# Reading the interface between a minibinder and HPr

The binder covers a mostly helical patch on the phosphocarrier protein HPr from Lachnospiraceae, where exposed nonpolar side chains lie among serines, histidines and positively charged residues. It is a 93-residue minibinder that meets this surface with its third and fourth helices and the loop between them. All structures and binding effects described here are computed rather than measured.

Target sequence: MVSKKVVVTNKTGLHARPASNLVAFCKNYNSKIFLSNGEKKVSAASIIHVLTLGVKTGTELEVIAEGEDEAKAVEEVVKFIEALED

Starting binder sequence: SLIRALIALLRRLIRAKRAGDRGAIERTLADILSQAQLALRNESDGIARMFLQDLINATKSVMAGEEEVAEVLPERVLRKLIDLFEDHVRENQ

A model of the two together, with the target as the first chain:
């Protein structure tokens, strides 16, 4: 299991479209990926649960991965979140 | 279309939740499950299929008493789902 923290910087946060792009991106890995806002931890495989986090610009997320490619998954998901635009 | 019918059900769920009508909430969730399953069987777009499957799973979990509708399908989440599905319909016209 590997984890890393990242701050959401795009103006809309994890609204519907950025959230859907993130969930689709996470499906490329052979690891179970989770997102935590410090109060709630949800699977990144479910757009519904990701939307419940209420992630806004400035929110610090913890990206957690457990599986075959967990180190790569965490690294790439953090980069993806840092690069969100909208 | 099947997705348009699903959007209407999501709006109906919002109305039932605002009314505090538990019976309407339960009936609408059952209808959403049935409609989302039908839409999934007829949907070829990979991203749309992902949203439909996730909605099916969340709806089943709520109906089974494993999660609460207020936690997983609050109005703000339902509105975002409606927007996503509306975009999908528009893109496939």
């Amino acid at each position: 299991m590997v984890s890393k923290k990242v701050v959401v910087t795009n103006k809309t946060g994890l609204h519907a479209r950025p959230a859907s792009n993130l969930v689709a991106f996470c499906k490329n890995y052979n690891s179970k990926i989770f997102l935590s806002n410090g109060e709630k931890k949800v699977s990144a495989a479910s757009i519904i649960h990701v939307l419940t986090l209420g992630v806004k610009t400035g929110t610090e997320l913890e990206v957690i991965a457990e599986g075959e490619d967990e180190a790569k998954a965490v690294e790439e998901v953090v980069k993806f979140i840092e690069a969100l635009e909208d | 279309s099947l997705i348009r019918a699903l959007i209407a059900l999501l709006r109906r769920l919002i109305r039932a939740k605002r009314a505090g009508d538990r019976g309407a909430i339960e009936r609408t969730l059952a209808d959403i499950l049935s409609q989302a399953q039908l839409a999934l069987r007829n949907e070829s777009d990979g991203i749309a299929r992902m949203f439909l499957q996730d909605l099916i799973n969340a709806t089943k979990s709520v109906m089974a008493g494993e999660e609460e509708v207020a936690e997983v399908l609050p109005e703000r989440v339902l509105r975002k789902l409606i927007d996503l599905f509306e975009d999908h319909v528009r893109e496939n016209q």

Every edit is made to the binder. Each trial starts from the best design so far, called the incumbent, and is compared with it.

## Trial 1: E91D

Q: Does E91D favour binding or disfavour it?

A: Neither, according to the prediction. E91, on helix 4, only grazes target R17, whereas the shorter aspartate forms a salt bridge with it. An exposed charge pair may be worth little because water competes for both partners. The starting design remains the incumbent.

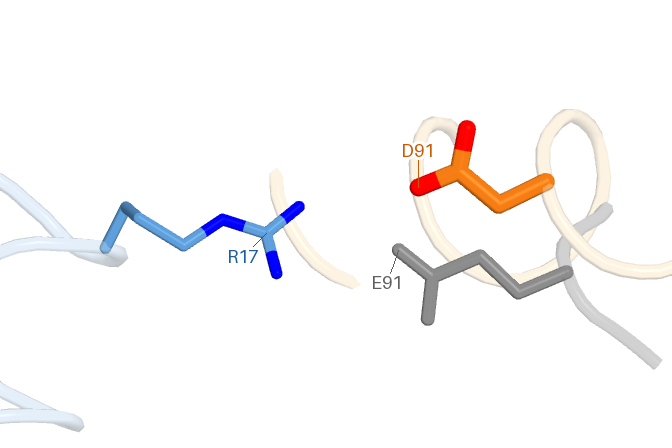
E91D beside target R17, with the old side chain gray, the new one orange and the target's residues blue. The close-ups each come from a single predicted structure, whose polar contacts are dashed; the text follows the consensus of the predictions, so the two can differ.

## Trial 2: V77N

Q: Would V77N be a gain or a loss for binding?

A: A predicted loss. V77, on helix 4, rests against target L51 and T52. Asparagine keeps only the L51 contact, and binder R76 loses its hydrogen bond to the T52 backbone. A polar amide is probably a poor substitute for valine's nonpolar surface here, so V77 stays.

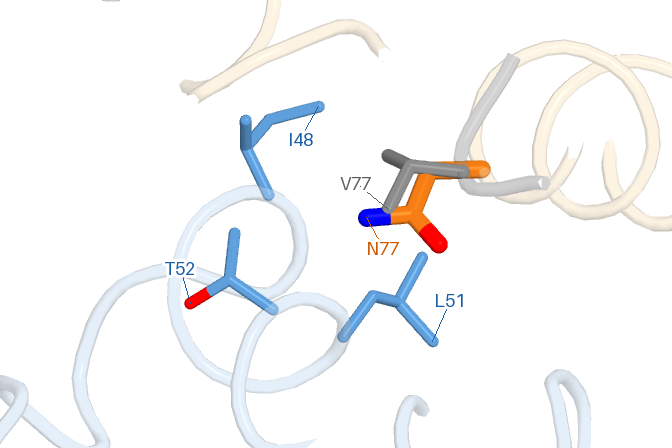
V77N with target I48, L51 and T52.

## Trial 3: D54M

Q: Does D54M give better affinity than the incumbent has?

A: No, far poorer predicted affinity. D54, on helix 3, lies against target S46 and I47 and hydrogen-bonds to the I47 backbone. The methionine variant cannot be placed reliably on the target, so its contacts are unknown, but losing that backbone bond is a plausible cause. D54 is kept.

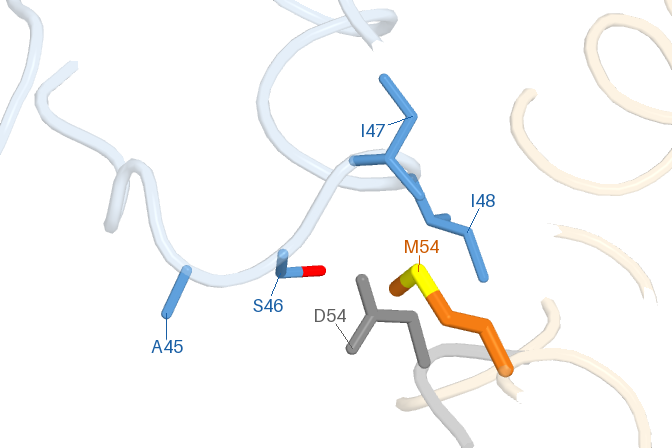
D54M with target A45, S46, I47 and I48.

## Trial 4: M50W

Q: Could you tell me whether the M50W variant loses or gains affinity?

A: Neither is predicted. M50, on helix 3, touches target V23, A24 and K27. Tryptophan keeps V23 and K27, while binder D54 gains hydrogen bonds to target S46 and the I48 backbone. These rearrangements bring no clear advantage, and the edit is set aside.

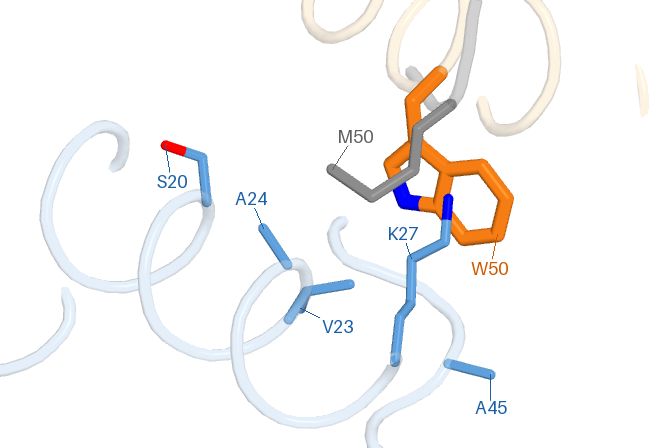
M50W with target S20, V23, A24, K27 and A45.

## Trial 5: L73D and L81Y

Q: Imagine a binder that differs from the incumbent only by L73D and L81Y. How would its affinity compare?

A: Its computed affinity is lower. L73 in the loop and L81 on helix 4 both contact target I48. Tyrosine still reaches it, but aspartate finds no stable partner. The binder shifts, gaining some contacts and losing others, including that of its A58 with I48. Nonpolar cover around I48 seems to suffer, though neither edit can be blamed alone. Both are dropped.

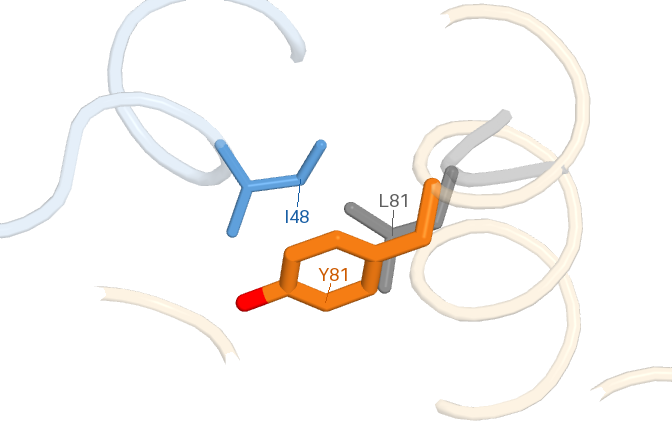
L81Y beside target I48, with the old binder laid onto the new pose.

## Trial 6: E67Y

Q: Does E67Y favour binding or disfavour it?

A: It disfavours binding in the model. Loop residue E67 hydrogen-bonds to target H49, while tyrosine merely leans on it. Some contacts appear elsewhere, but binder M50 loses target V23 and K27, and binder K80 loses target L51. The new packing apparently fails to repay these losses, so E67 stays.

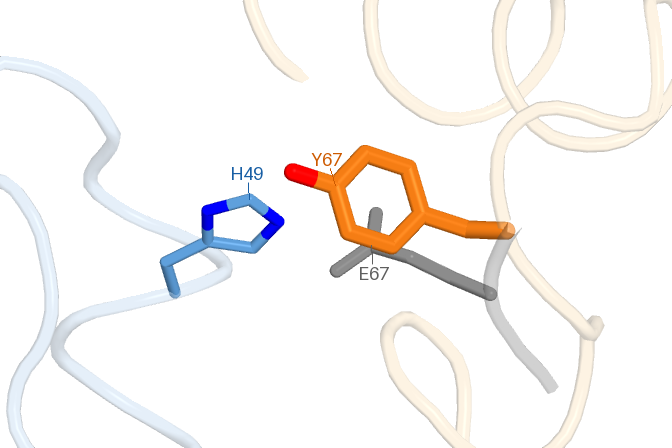
E67Y beside target H49.

## Trial 7: E91A

Q: Would E91A be a gain or a loss for binding?

A: Neither one, as modelled. Alanine removes the charge and the faint contact with target R17, leaving this helix 4 position without a lasting partner. The glutamate seems to contribute little, and the incumbent is unchanged.

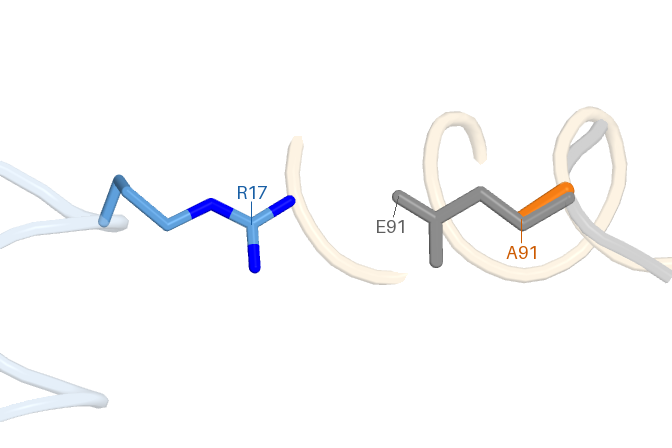
E91A with target R17.

## Trial 8: M50Q

Q: Does M50Q give better affinity than the incumbent has?

A: No, about equal predicted affinity. Glutamine retains the contact with target K27 but gives up V23 and A24. Together with the tryptophan result, this suggests that methionine's particular fit is dispensable. With nothing gained, M50 remains.

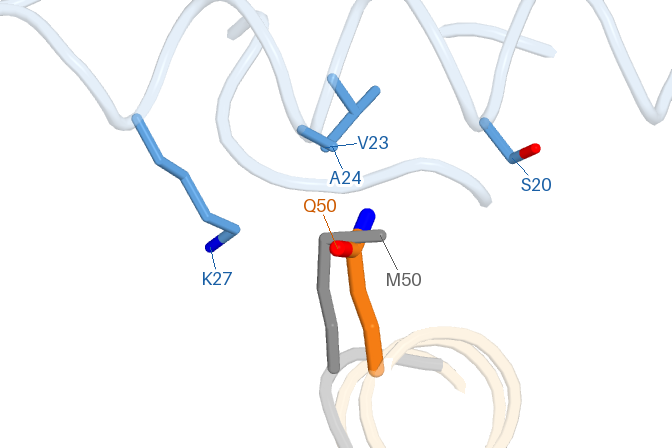
M50Q with target S20, V23, A24 and K27.

## Trial 9: E91Q

Q: Can you say whether E91Q loses or gains affinity relative to the incumbent?

A: The prediction shows neither gain nor loss. Glutamine is close to glutamate in size but uncharged, and it makes no persistent contact with target R17 or anything else on HPr. Charge here again appears unimportant, and E91 stays.

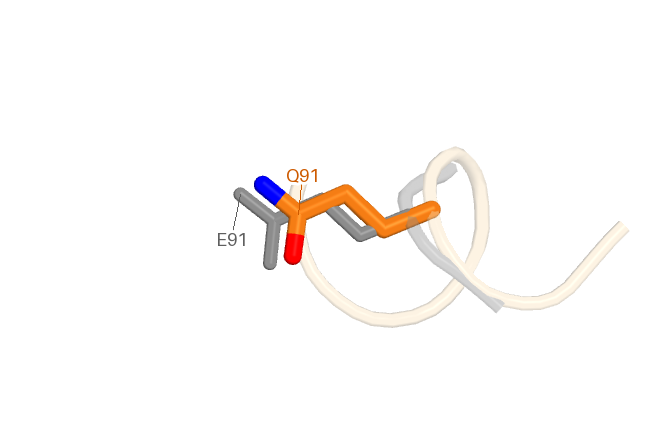
E91Q, with the old binder laid onto the new pose and no target residue close enough to draw.

## Trial 10: K80N

Q: Imagine the incumbent with only K80N changed. How would its affinity compare?

A: Its predicted affinity is much higher. K80, on helix 4, lies against target H15 and L51. Asparagine keeps L51, contacts A16 in place of H15, and hydrogen-bonds to the A16 backbone. A short amide can make such a bond with little loss of flexibility, which may explain the gain. Removing a positive charge near target R17 could also help. K80N is carried forward.

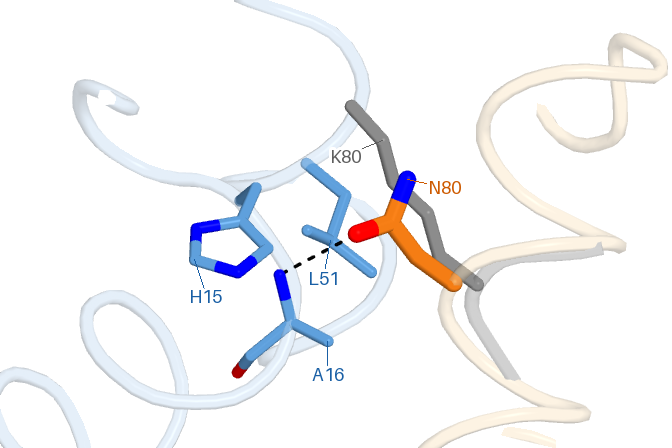
K80N with target H15, A16 and L51.

## Trial 11: F51T

Q: Does F51T favour binding or disfavour it?

A: It is predicted to favour binding. Binder F51, on helix 3, presses against target S20 and I47. Threonine only brushes I47, and neighbouring binder M50 now reaches S20. The ring may have crowded this spot, although the contacts alone do not explain the gain. F51T joins K80N in the incumbent.

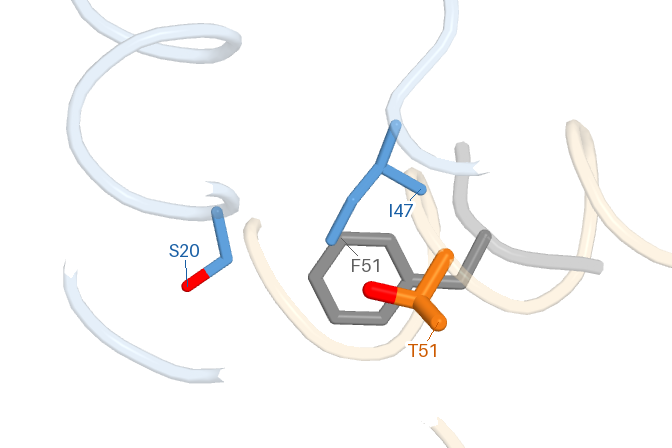
F51T with target S20 and I47.

## Trial 12: D54Y

Q: Would D54Y be a gain or a loss for binding?

A: A large predicted loss. As with methionine, no trustworthy bound arrangement emerges. Tyrosine can form hydrogen bonds, but its hydroxyl sits beyond a bulky ring, probably too far out to reproduce aspartate's bond to the target I47 backbone. D54 stays.

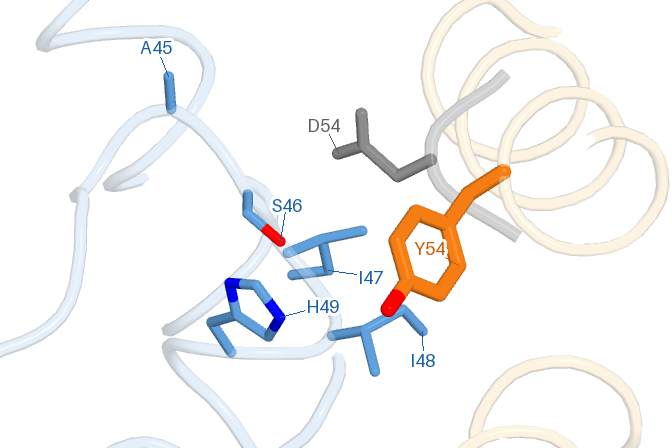
D54Y with target A45, S46, I47, I48 and H49.

## Trial 13: L55I

Q: Does L55I give better affinity than the incumbent has?

A: No, the computed affinity is about equal. L55, on helix 3, scarcely reaches target I48, while isoleucine settles against it. Meanwhile binder M50 trades target S20 for I47, and binder D54 moves its packing from I47 to I48. Contact seems mostly to be redistributed, and L55 is retained.

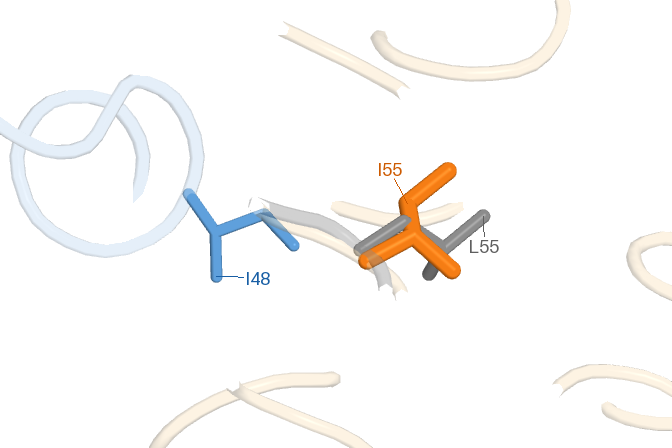
L55I beside target I48.

## Trial 14: A58V and L73F

Q: Could you tell me whether a variant with A58V and L73F loses or gains affinity?

A: It gains predicted affinity. Position 58 on helix 3 and position 73 in the loop contact target I48 both before and after, now with larger nonpolar side chains. Binder D54 also comes against I48 and adds hydrogen bonds to its backbone and to target S46. A snugger enclosure of I48 is a reasonable explanation, but the share of each edit is unknown. Both are carried forward.

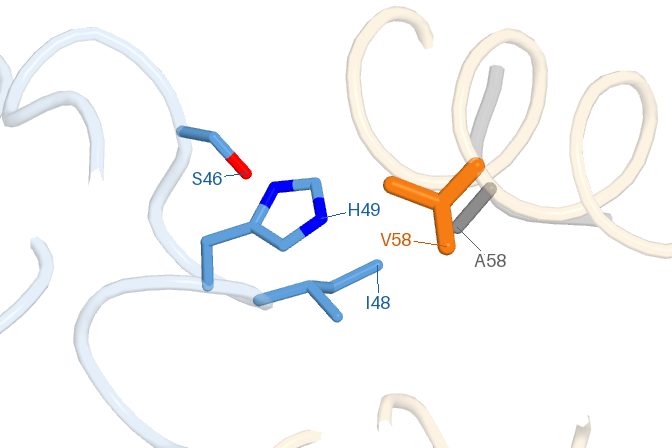
A58V with target S46, I48 and H49.

## Trial 15: R76K

Q: Imagine a version that differs from the incumbent only by R76K. How would its affinity compare?

A: Comparable affinity is expected. In the incumbent, R76 on helix 4 hydrogen-bonds to the backbone of target L51. Lysine keeps the positive charge but loses that bond and just skims target G54. This backbone bond therefore seems to add little. R76 remains.

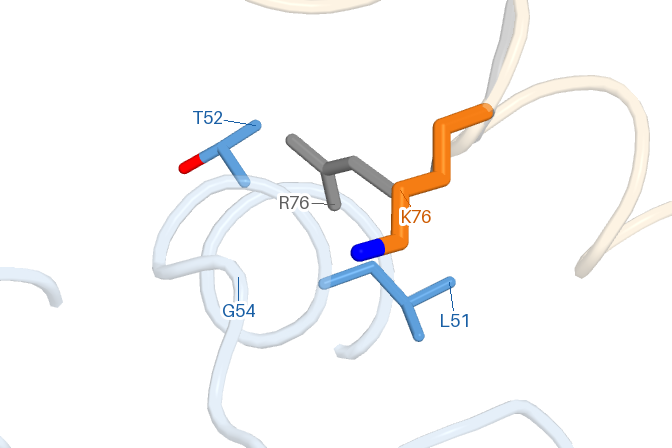
R76K with target L51, T52 and G54.

## Trial 16: E71S

Q: Does E71S favour binding or disfavour it?

A: Neither, it seems from the model. Glutamate and serine at this loop position both make only glancing contact with target T52, so the change in size and charge probably has little to act on. The incumbent stands.

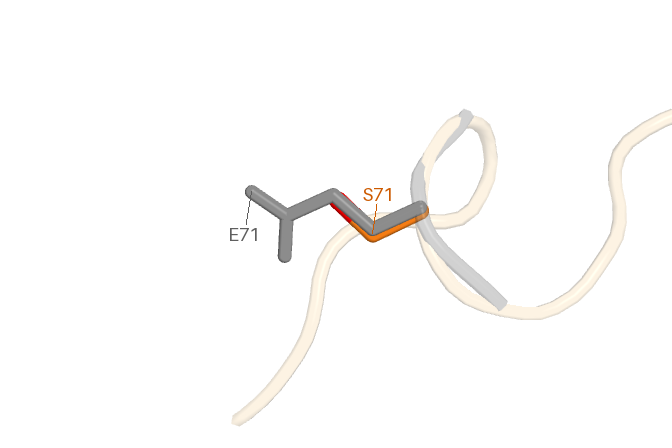
E71S, with no target residue near enough to be drawn.

## Trial 17: D54F and E71L

Q: Would D54F together with E71L be a gain or a loss for binding?

A: A large loss in the prediction. Phenylalanine lies against target A45 and S46 but cannot make aspartate's hydrogen bonds to S46 and the backbone of I47 and I48. L71 only grazes target K40 and T52. Binder N80 gains a bond to target H15, while binder M50 and L55 lose target A24 and I48, respectively. Earlier trials make D54F the likelier cause, though this pair does not isolate it. Neither edit is kept.

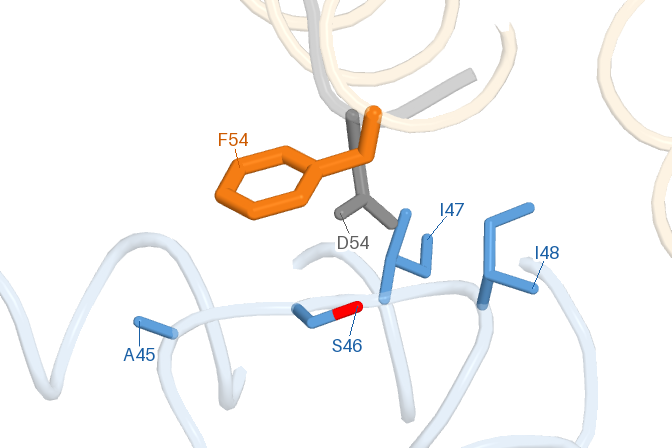
D54F with target A45, S46, I47 and I48.

## Trial 18: D54Y

Q: Does D54Y give better affinity now that the incumbent includes V58 and F73?

A: No, far poorer modelled affinity. Tyrosine rests on target A45 and S46, aspartate's hydrogen bonds disappear, and binder L55 loses target I48. A new contact between binder L81 and target L51 does not compensate. The larger nonpolar neighbours apparently cannot stand in for this polar anchor, so D54 stays.

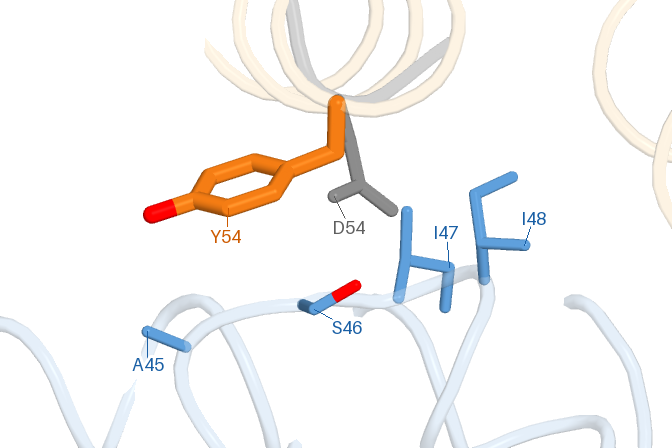
D54Y with target A45, S46, I47 and I48.

## The design with F51T, A58V, L73F and K80N

The best design overall carries these four edits. It is predicted to bind far better than the starting design, and its interface is modelled with confidence.

Final binder sequence: SLIRALIALLRRLIRAKRAGDRGAIERTLADILSQAQLALRNESDGIARMTLQDLINVTKSVMAGEEEVAEVFPERVLRNLIDLFEDHVRENQ

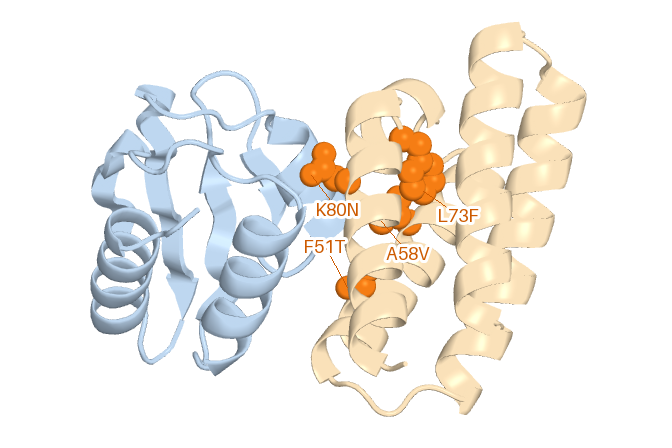
The whole final complex, with the target pale blue, the binder pale orange and the side chains that differ from the start as orange spheres.

## What this target wants from a binder

The predictions favour short polar side chains that reach the target's backbone at two sites. Binder D54 bonds to target S46 and the backbone of I47 and I48, and binder N80 bonds to the backbone of target A16. Every variant with methionine or an aromatic ring at position 54 fares far worse, although no small polar substitute is tested. At position 80, asparagine is strongly preferred to lysine.

Alongside these anchors, the predictions favour nonpolar packing. Binder L55, V58, F73 and L81 surround target I48, with V58 and F73 supported as a pair, and binder V77 covers target L51 and T52. Binder position 51 does better with threonine than with phenylalanine, and position 67 does better with a glutamate bonded to target H49 than with tyrosine.

Binder positions 50, 55, 71, 76 and 91 tolerate the single edits tried. Binder D87 and E91 both form salt bridges with target R17 in the final model, but D87 is never varied, and the edits to E91, all made on the starting design, change little.

The changes to avoid, on these predictions, are bulk at position 54, asparagine in place of V77, tyrosine in place of E67, and the combination of L73D with L81Y beside target I48.